Side-chain changes in a minibinder against Immunity protein 50

The surface that the binder covered on Immunity protein 50, from Gammaproteobacteria, was made mostly of loops, with short stretches of strand and helix. It was rich in aspartate and glutamate, with a few aromatic side chains among them. The 69-residue binder met it mainly with its first helix and fourth strand. Nothing was tested at the bench, so all structures and effects on binding are a model's predictions.

Target sequence: MNLSNFNIASDFIAVESDGVYYDLHNNLDFIGLSYDVLNRKVKLSWVKSTGDWVATDCPNTLDLEFSSVSLFKCKERDSGTPYTEDDCLESLGFIHNNMTEEIESFAKAAPSPDACHLNISFMSGFTLKLAAESAKCSIS

Starting binder sequence: MDYLEKKSKRFAEKQTGSDEVEVEPYEEDGILKAKFIDEETGTVIFFALLTDSNGKSRIFIKIIPLSEL

In silico complex, binder last:
Amino acid sequence: MNLSNFNIASDFIAVESDGVYYDLHNNLDFIGLSYDVLNRKVKLSWVKSTGDWVATDCPNTLDLEFSSVSLFKCKERDSGTPYTEDDCLESLGFIHNNMTEEIESFAKAAPSPDACHLNISFMSGFTLKLAAESAKCSIS
Amino acid sequence: MDYLEKKSKRFAEKQTGSDEVEVEPYEEDGILKAKFIDEETGTVIFFALLTDSNGKSRIFIKIIPLSEL
Repeated sequence: MNLSNFNIASDFIAVESDGVYYDLHNNLDFIGLSYDVLNRKVKLSWVKSTGDWVATDCPNTLDLEFSSVSLFKCKERDSGTPYTEDDCLESLGFIHNNMTEEIESFAKAAPSPDACHLNISFMSGFTLKLAAESAKCSIS
Repeated sequence: MDYLEKKSKRFAEKQTGSDEVEVEPYEEDGILKAKFIDEETGTVIFFALLTDSNGKSRIFIKIIPLSEL
């Protein structure tokens, strides 16, 4: 997967774009996704969190848009977890291609020919697995 | 505390790729906290269960090198 204008930080909770660190776990709330099946696009959207811990320079929105999506899998949230965890990213990173059937993984890596499936997990247990040709980050 | 310890352990397991993780729970200034020391990478993960004046809560996570302690 080609990440056109961002990278995943080495802590696997943030993205970096133009040398700026964007903490998806602490500072931003996940609001949802859209899957445009005809155009093969997935868009993930975060908004600035309302918590008192949020950095003052946190952007109002952050979107990740995936183009030419070839795989989209999800696992629903764990039963019995607080709903306050649904908007909180746990981690994101690439997983090894030989784990195609696995939706959850304990190992994450930078993108490579051998690790081109993106795994995104949320504190509630909601989990996404994506394969696409490219992704871009949009911040406002 | 049981909630924070469970979630912090799960997070540390996913970050390290290990299923044998021990987090150290503690309390500081009335805030429930936990830490995990990853000796293999020389990092520490700090967890704090934060609640704001509007009732919003989050497990705040900070990952830093041990050399910065």

Each variant was made from the running best, initially the starting binder, and compared with it. Every change named below is in the binder.

The first variant combined Phe11Lys in the helix with Arg58Tyr in the fourth strand, and predicted affinity was far lower. No reliable binding arrangement emerged. Phe11 had rested on the target's Ile13 and Glu90. Arg58 had formed salt bridges with the target's Asp29 and Asp87, hydrogen-bonded to its backbone at His25, Asn26 and Leu28, and lain against its Trp53 and Cys88. Tyrosine lacks the charge and the multiple donors for that job, though either change could have been responsible.

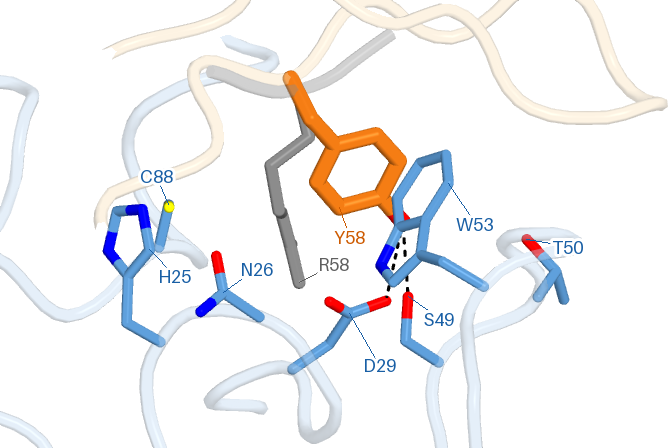
Arg58Tyr near the target's His25, Asn26, Asp29 and Trp53, with the old side chain gray, the new one orange and target residues blue. Each close-up shows one of several predicted models, with close polar atoms joined by dashes; only those that persist from model to model count as bonds in the text.

Leu50Ser in the third strand, with Arg58Ile and Ile59Thr in the fourth, also gave much lower predicted affinity. Again the model could not place the binder with confidence. Leu50 had leaned on the target's Trp53, and Ile59 had made a backbone hydrogen bond to the target's His25. Removal of Arg58 was common to both variants so far, making it the leading suspect.

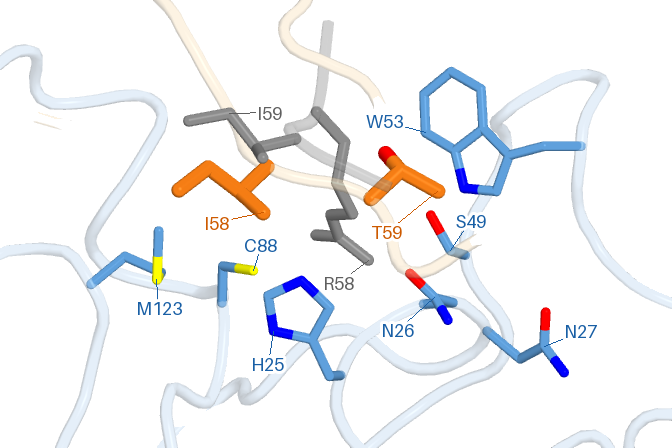
Arg58Ile and Ile59Thr laid onto the earlier design's pose, near the target's His25, Asn26, Trp53 and Cys88.

With Lys6Phe in the helix and Ser53Lys in a loop, predicted affinity was higher, and this variant became the running best. The contacts did not explain the gain. Position 6 had no lasting contact before or after, and position 53 only grazed the target's Asp52 in both cases.

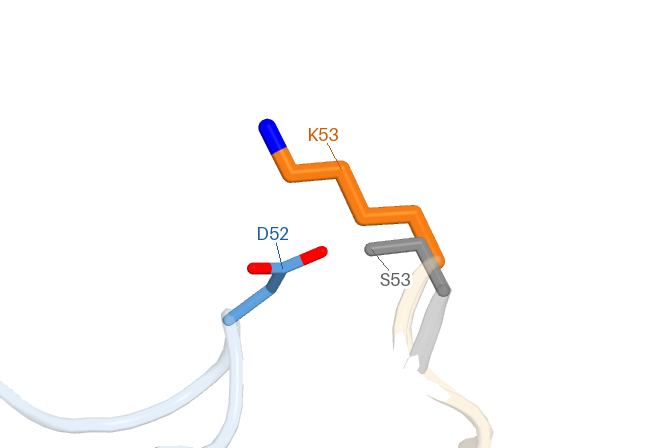
Ser53Lys beside the target's Asp52.

Pairing Tyr3Gly, near the start of the helix, with Leu50Trp sent predicted affinity sharply lower. Tyr3 had hydrogen-bonded to the target's Glu85 and lain against it, whereas glycine made no steady contact and tends to loosen helices. The new tryptophan still met the target's Trp53 and added a hydrogen bond to its Asp52, but that did not rescue the variant.

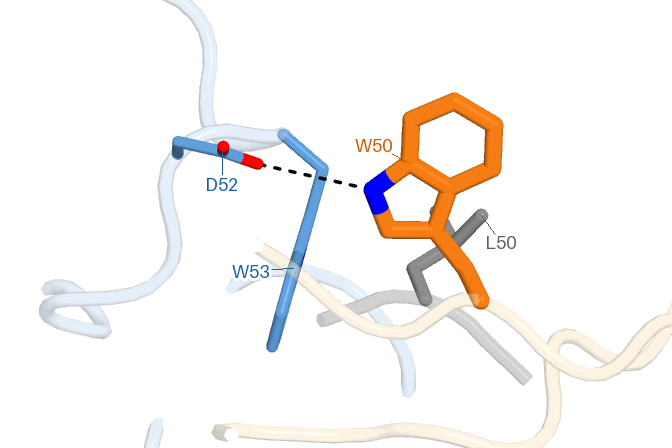
Leu50Trp with the target's Asp52 and Trp53.

Lys7Leu and Lys14Asp in the helix, together with Phe60Tyr in the fourth strand, left predicted affinity about the same and were not kept. The lysines gave up salt bridges to the target's Glu85 and Glu90, respectively, and Asp14 put a like charge beside the latter. Tyr60 sat on the target's Asn26 and Trp53, as phenylalanine had. New contacts from the binder's Tyr3 to the target's Pro82, and from its Arg10 to the backbone of the target's Met123, may have compensated.

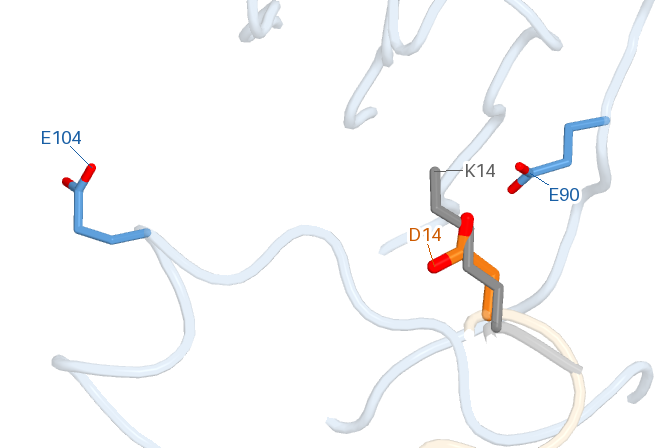
Lys14Asp near the target's Glu90 and Glu104.

The next variant carried Phe11His and Gln15Ala in the helix and Ile61Thr in the fourth strand, and its predicted affinity was much lower. His11 hydrogen-bonded to the backbone of the target's Glu90 but no longer reached its Ile13. Thr61 replaced isoleucine's packing on the target's His25 with a hydrogen bond, while position 15 had little contact either way. Trading nonpolar surface for polar bonds may have been costly, since polar groups must shed water to pair up.

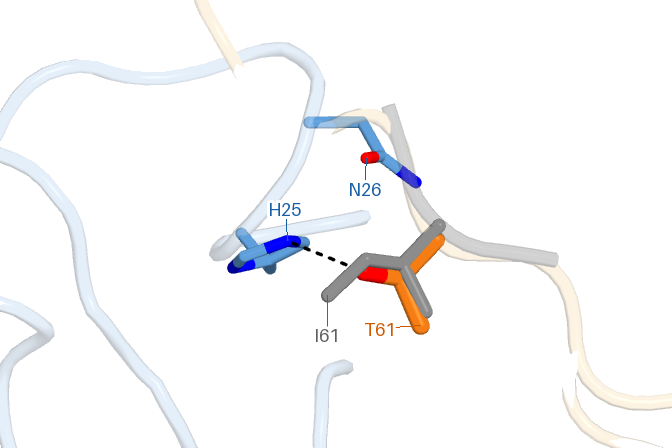
Ile61Thr with the target's His25 and Asn26.

For Leu50His, Phe60Ile and Ile61Lys, all in strands, predicted affinity came out lower. His50 added a hydrogen bond to the target's Asp52, Ile60 kept the old partners, and Lys61 reached the target's Ile13 and the backbone of its Glu90. The added contacts therefore did not account for the result. A poorer fit around the target's Trp53, touched by both positions 50 and 60, was one possibility.

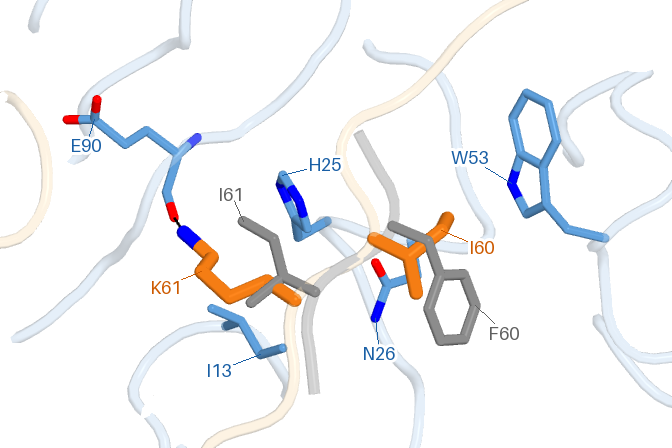
Ile61Lys and Phe60Ile among the target's Ile13, His25, Asn26, Trp53 and Glu90.

Gln15Asn, Lys53Arg and Ile61Arg together lowered predicted affinity. Arg53 gained a salt bridge to the target's Asp52, Arg61 bonded to the backbone of the target's Glu90, and Asn15 stayed at the margin. Meanwhile the binder's Lys7, Phe11 and Lys14 lost packing on the target's Met123, Ile13 and Glu90, respectively. The long arginine at 61 may have nudged the helix aside.

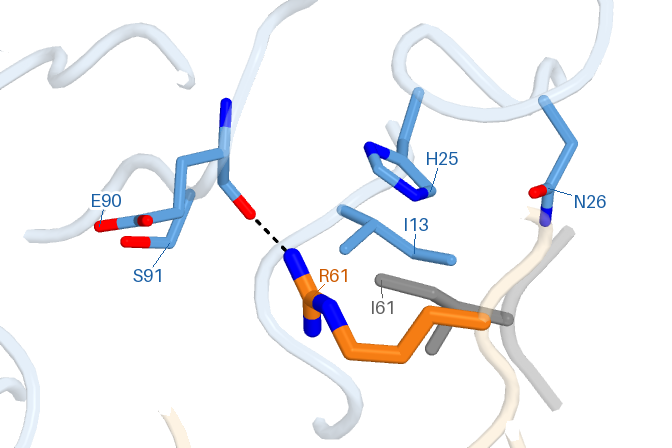
Ile61Arg near the target's Ile13, His25, Asn26 and Glu90.

Predicted affinity was higher with Gln15Arg, the loop change Thr41Ala and Phe60Tyr, and all three joined the running best. Where glutamine had only brushed the target, Arg15 hydrogen-bonded to the backbone of the target's Asp11, and its charge suited the acidic surroundings. Tyr60 kept the same partners, and position 41 had no steady contact. The binder's Lys14 gained packing on the target's Glu104, while its Lys7 and Phe11 lost some. Arg15 was a plausible contributor, but no variant isolated it.

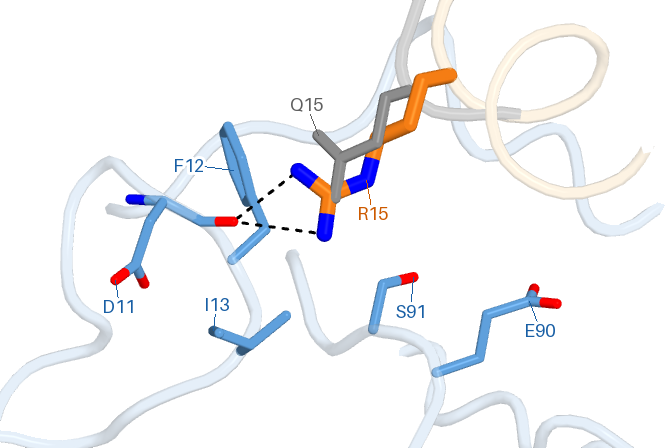
Gln15Arg near the target's Asp11, Phe12 and Ile13.

Lys7Ile plus Leu50Val gave lower predicted affinity. Ile7 touched the target's Glu85 but could not keep the salt bridge or the hydrogen bond to the backbone of the target's Met123. The binder's Lys14 also lost its salt bridge to the target's Glu90. Because an earlier variant had tolerated leucine at 7, lost charge alone seemed an incomplete explanation. Isoleucine suits helices less well, and the shorter Val50 may have covered the target's Trp53 less fully.

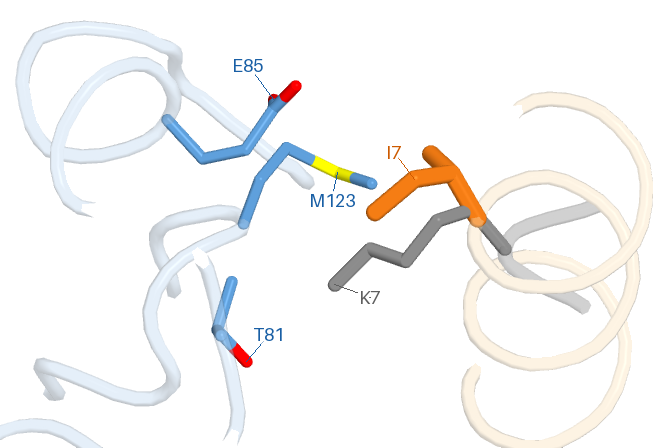
Lys7Ile with the target's Thr81, Glu85 and Met123.

Arg10Lys and Lys14Asn in the helix, with Glu22Asp in a loop, made no appreciable difference to predicted affinity and were not kept. Lys10 preserved arginine's salt bridge to the target's Asp78, so either base apparently served. Asn14 met the target's Glu90 with a hydrogen bond in place of a salt bridge, and position 22 had no steady contact.

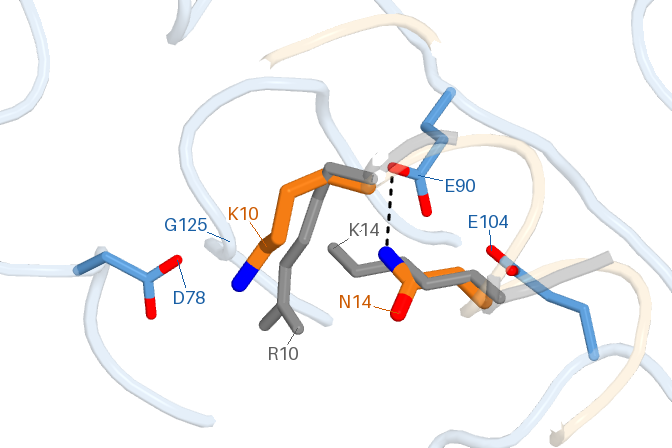
Lys14Asn and Arg10Lys near the target's Asp78, Glu90 and Glu104.

After Lys14Arg and Ile63Thr, the latter in the fourth strand, predicted affinity was again essentially unchanged, and the running best stood. Arg14 kept the salt bridge to the target's Glu90 but not lysine's contacts with its Glu104 and Ser105. Thr63 lay against the target's Asp11 as isoleucine had, suggesting that a compact branched side chain was enough there.

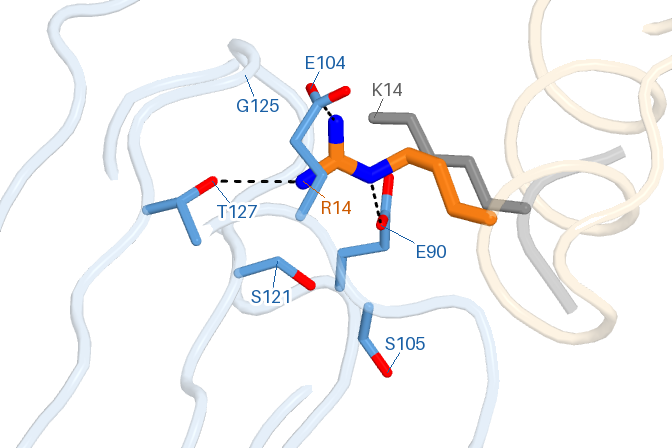
Lys14Arg near the target's Glu90, Glu104 and Ser105.

Asp52Arg in the third strand, combined with Ile59Val and Ile61Gln, produced far lower predicted affinity. The binder's Asp52 had lain against the target's own Asp52, so reversing its charge looked attractive on paper, yet the model found no dependable placement. Ile59 and Ile61 had made backbone hydrogen bonds to the target's His25 and Asn26. With no trustworthy new contacts to inspect, the cause stayed unclear.

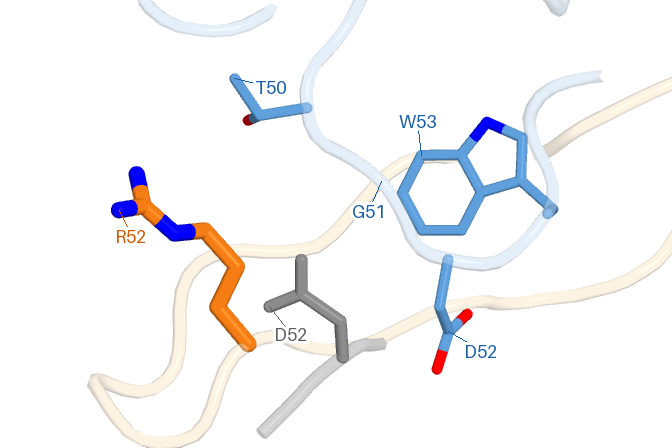
Asp52Arg laid onto the earlier design's pose, near the target's Thr50, Asp52 and Trp53.

Predicted affinity was much lower for Arg15Lys combined with the fourth-strand changes Ser57Glu and Tyr60Leu. Lys15 kept the bond to the backbone of the target's Asp11. Leu60 still touched the target's Asn26 and Trp53, but without a flat ring, and Glu57 added negative charge while making no steady contact. The binder's Lys56 also slipped off the target's Thr50 and Trp53, hinting at a poorer fit around that tryptophan.

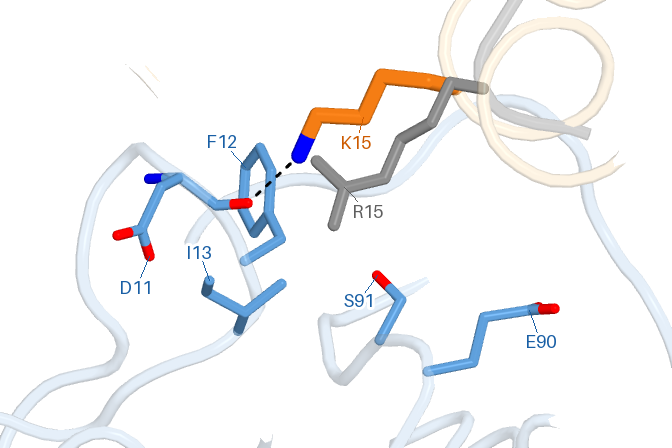
Arg15Lys near the target's Asp11, Phe12 and Ile13.

A variant with Lys7Pro and Ile61Val had lower predicted affinity. Pro7 scarcely reached the target's Glu85 and Met123, and the binder's Tyr3 lost its hydrogen bond to that glutamate. Proline lacks the backbone NH that a helix needs, so local distortion was a reasonable guess. Val61 kept isoleucine's contacts with the target's His25 and Asn26, though with less bulk.

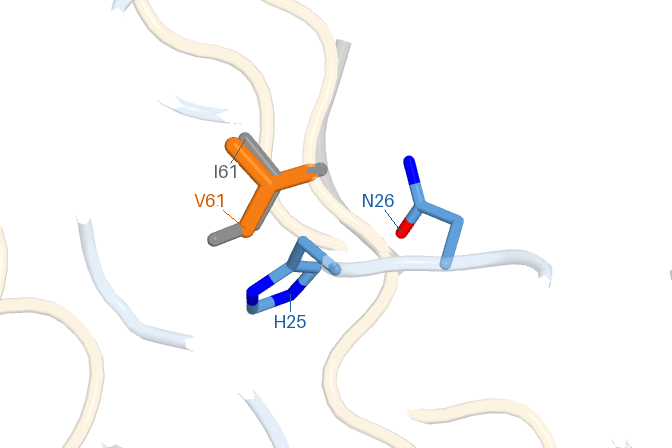
Ile61Val with the target's His25 and Asn26.

Arg15Leu with Ile61Gln likewise lowered predicted affinity. Leu15 rested on the target's Phe12 in place of bonding to the backbone of its Asp11. Gln61 kept the old contacts and added the target's Ile13, so glutamine here did not by itself prevent a defined complex. The binder's Lys14 lost packing on the target's Glu90 and Glu104 while other helix residues gained contacts, which suggested a shifted helix.

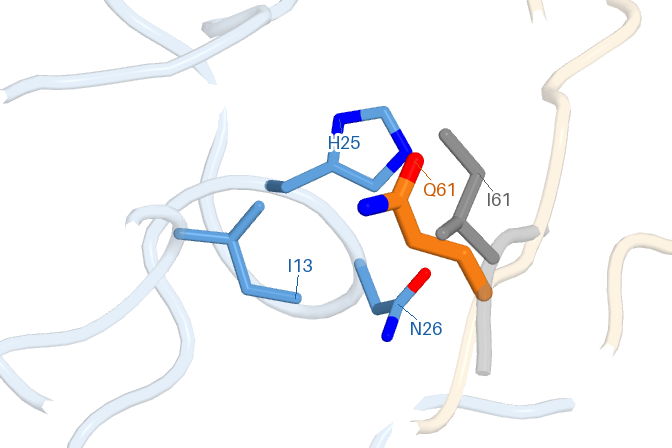
Ile61Gln near the target's Ile13, His25 and Asn26.

Tyr3Leu, the loop change Gly17Lys and Ile63Trp brought a large drop in predicted affinity. Leu3 lost hold of the target's Glu85, as glycine had. Lys17 only skimmed the target's Phe106, and Trp63 found no partner beyond the target's Asp11 despite its size. The binder's Lys14 also let go of the target's Glu104 and Ser105, so the helix may have been weakened at both ends.

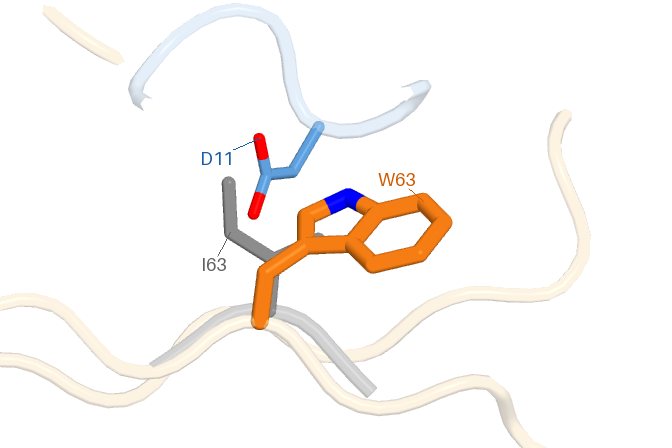
Ile63Trp beside the target's Asp11.

With Tyr3Phe and Lys14Glu, predicted affinity was lower. Phe3 lay on the target's Pro82 and Glu85 but had no hydroxyl for the hydrogen bond. Glu14 touched the target's Phe106 and replaced the salt bridge to its Glu90 with a like charge. Repulsion may have contributed, but aspartate at 14 had been tolerated in another combination, so the missing hydroxyl was at least as plausible a cause.

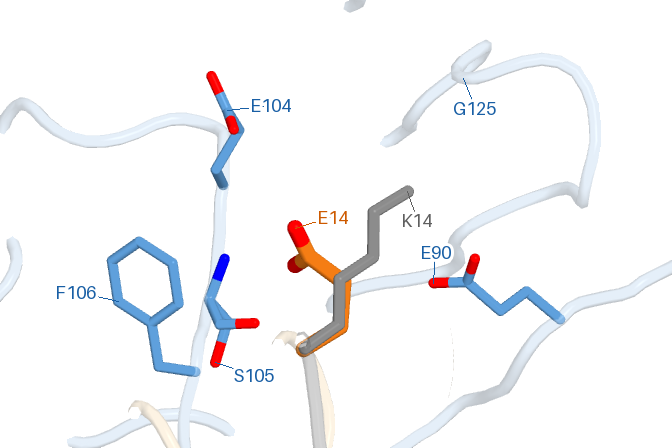
Lys14Glu near the target's Glu90, Glu104 and Phe106.

The overall best carried Lys6Phe, Gln15Arg, Thr41Ala, Ser53Lys and Phe60Tyr. Its predicted affinity was far higher than the starting binder's, and its interface was modelled with confidence.

Final binder sequence: MDYLEFKSKRFAEKRTGSDEVEVEPYEEDGILKAKFIDEEAGTVIFFALLTDKNGKSRIYIKIIPLSEL

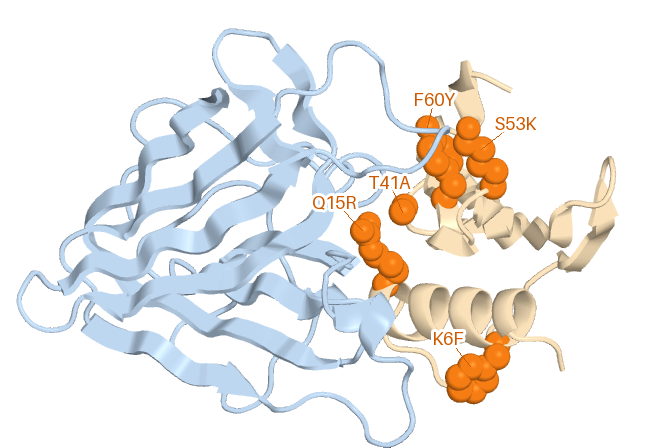
The final complex, with the target pale blue, the binder pale orange and side chains that differ from the start as orange spheres.

Since changes always came in groups, the lessons for single positions are inferences. The predictions favored a binder strand that made backbone hydrogen bonds from positions 59 and 61 to the target's His25 and Asn26, with Arg58 reaching the target's Asp29, Asp87 and nearby backbone. Around the target's Trp53 they favored leucine at binder position 50, an aromatic ring at 60 and the long side chain of Lys56. Every variant that replaced Leu50 or Ile61 had lower predicted affinity, even when it added hydrogen bonds.

On the binder's helix, the predictions favored Tyr3 and Lys7 facing the target's Glu85, a basic residue at 10 for the target's Asp78, phenylalanine at 11, and Arg15 near the backbone of the target's Asp11. Position 14 was fairly forgiving, and 63 accepted isoleucine or threonine. The changes to avoid, on this evidence, were removing Arg58 or Tyr3, putting polar residues at 11 or 61, placing proline within the helix, and adding positive charge on the assumption that an acidic target would reward it everywhere.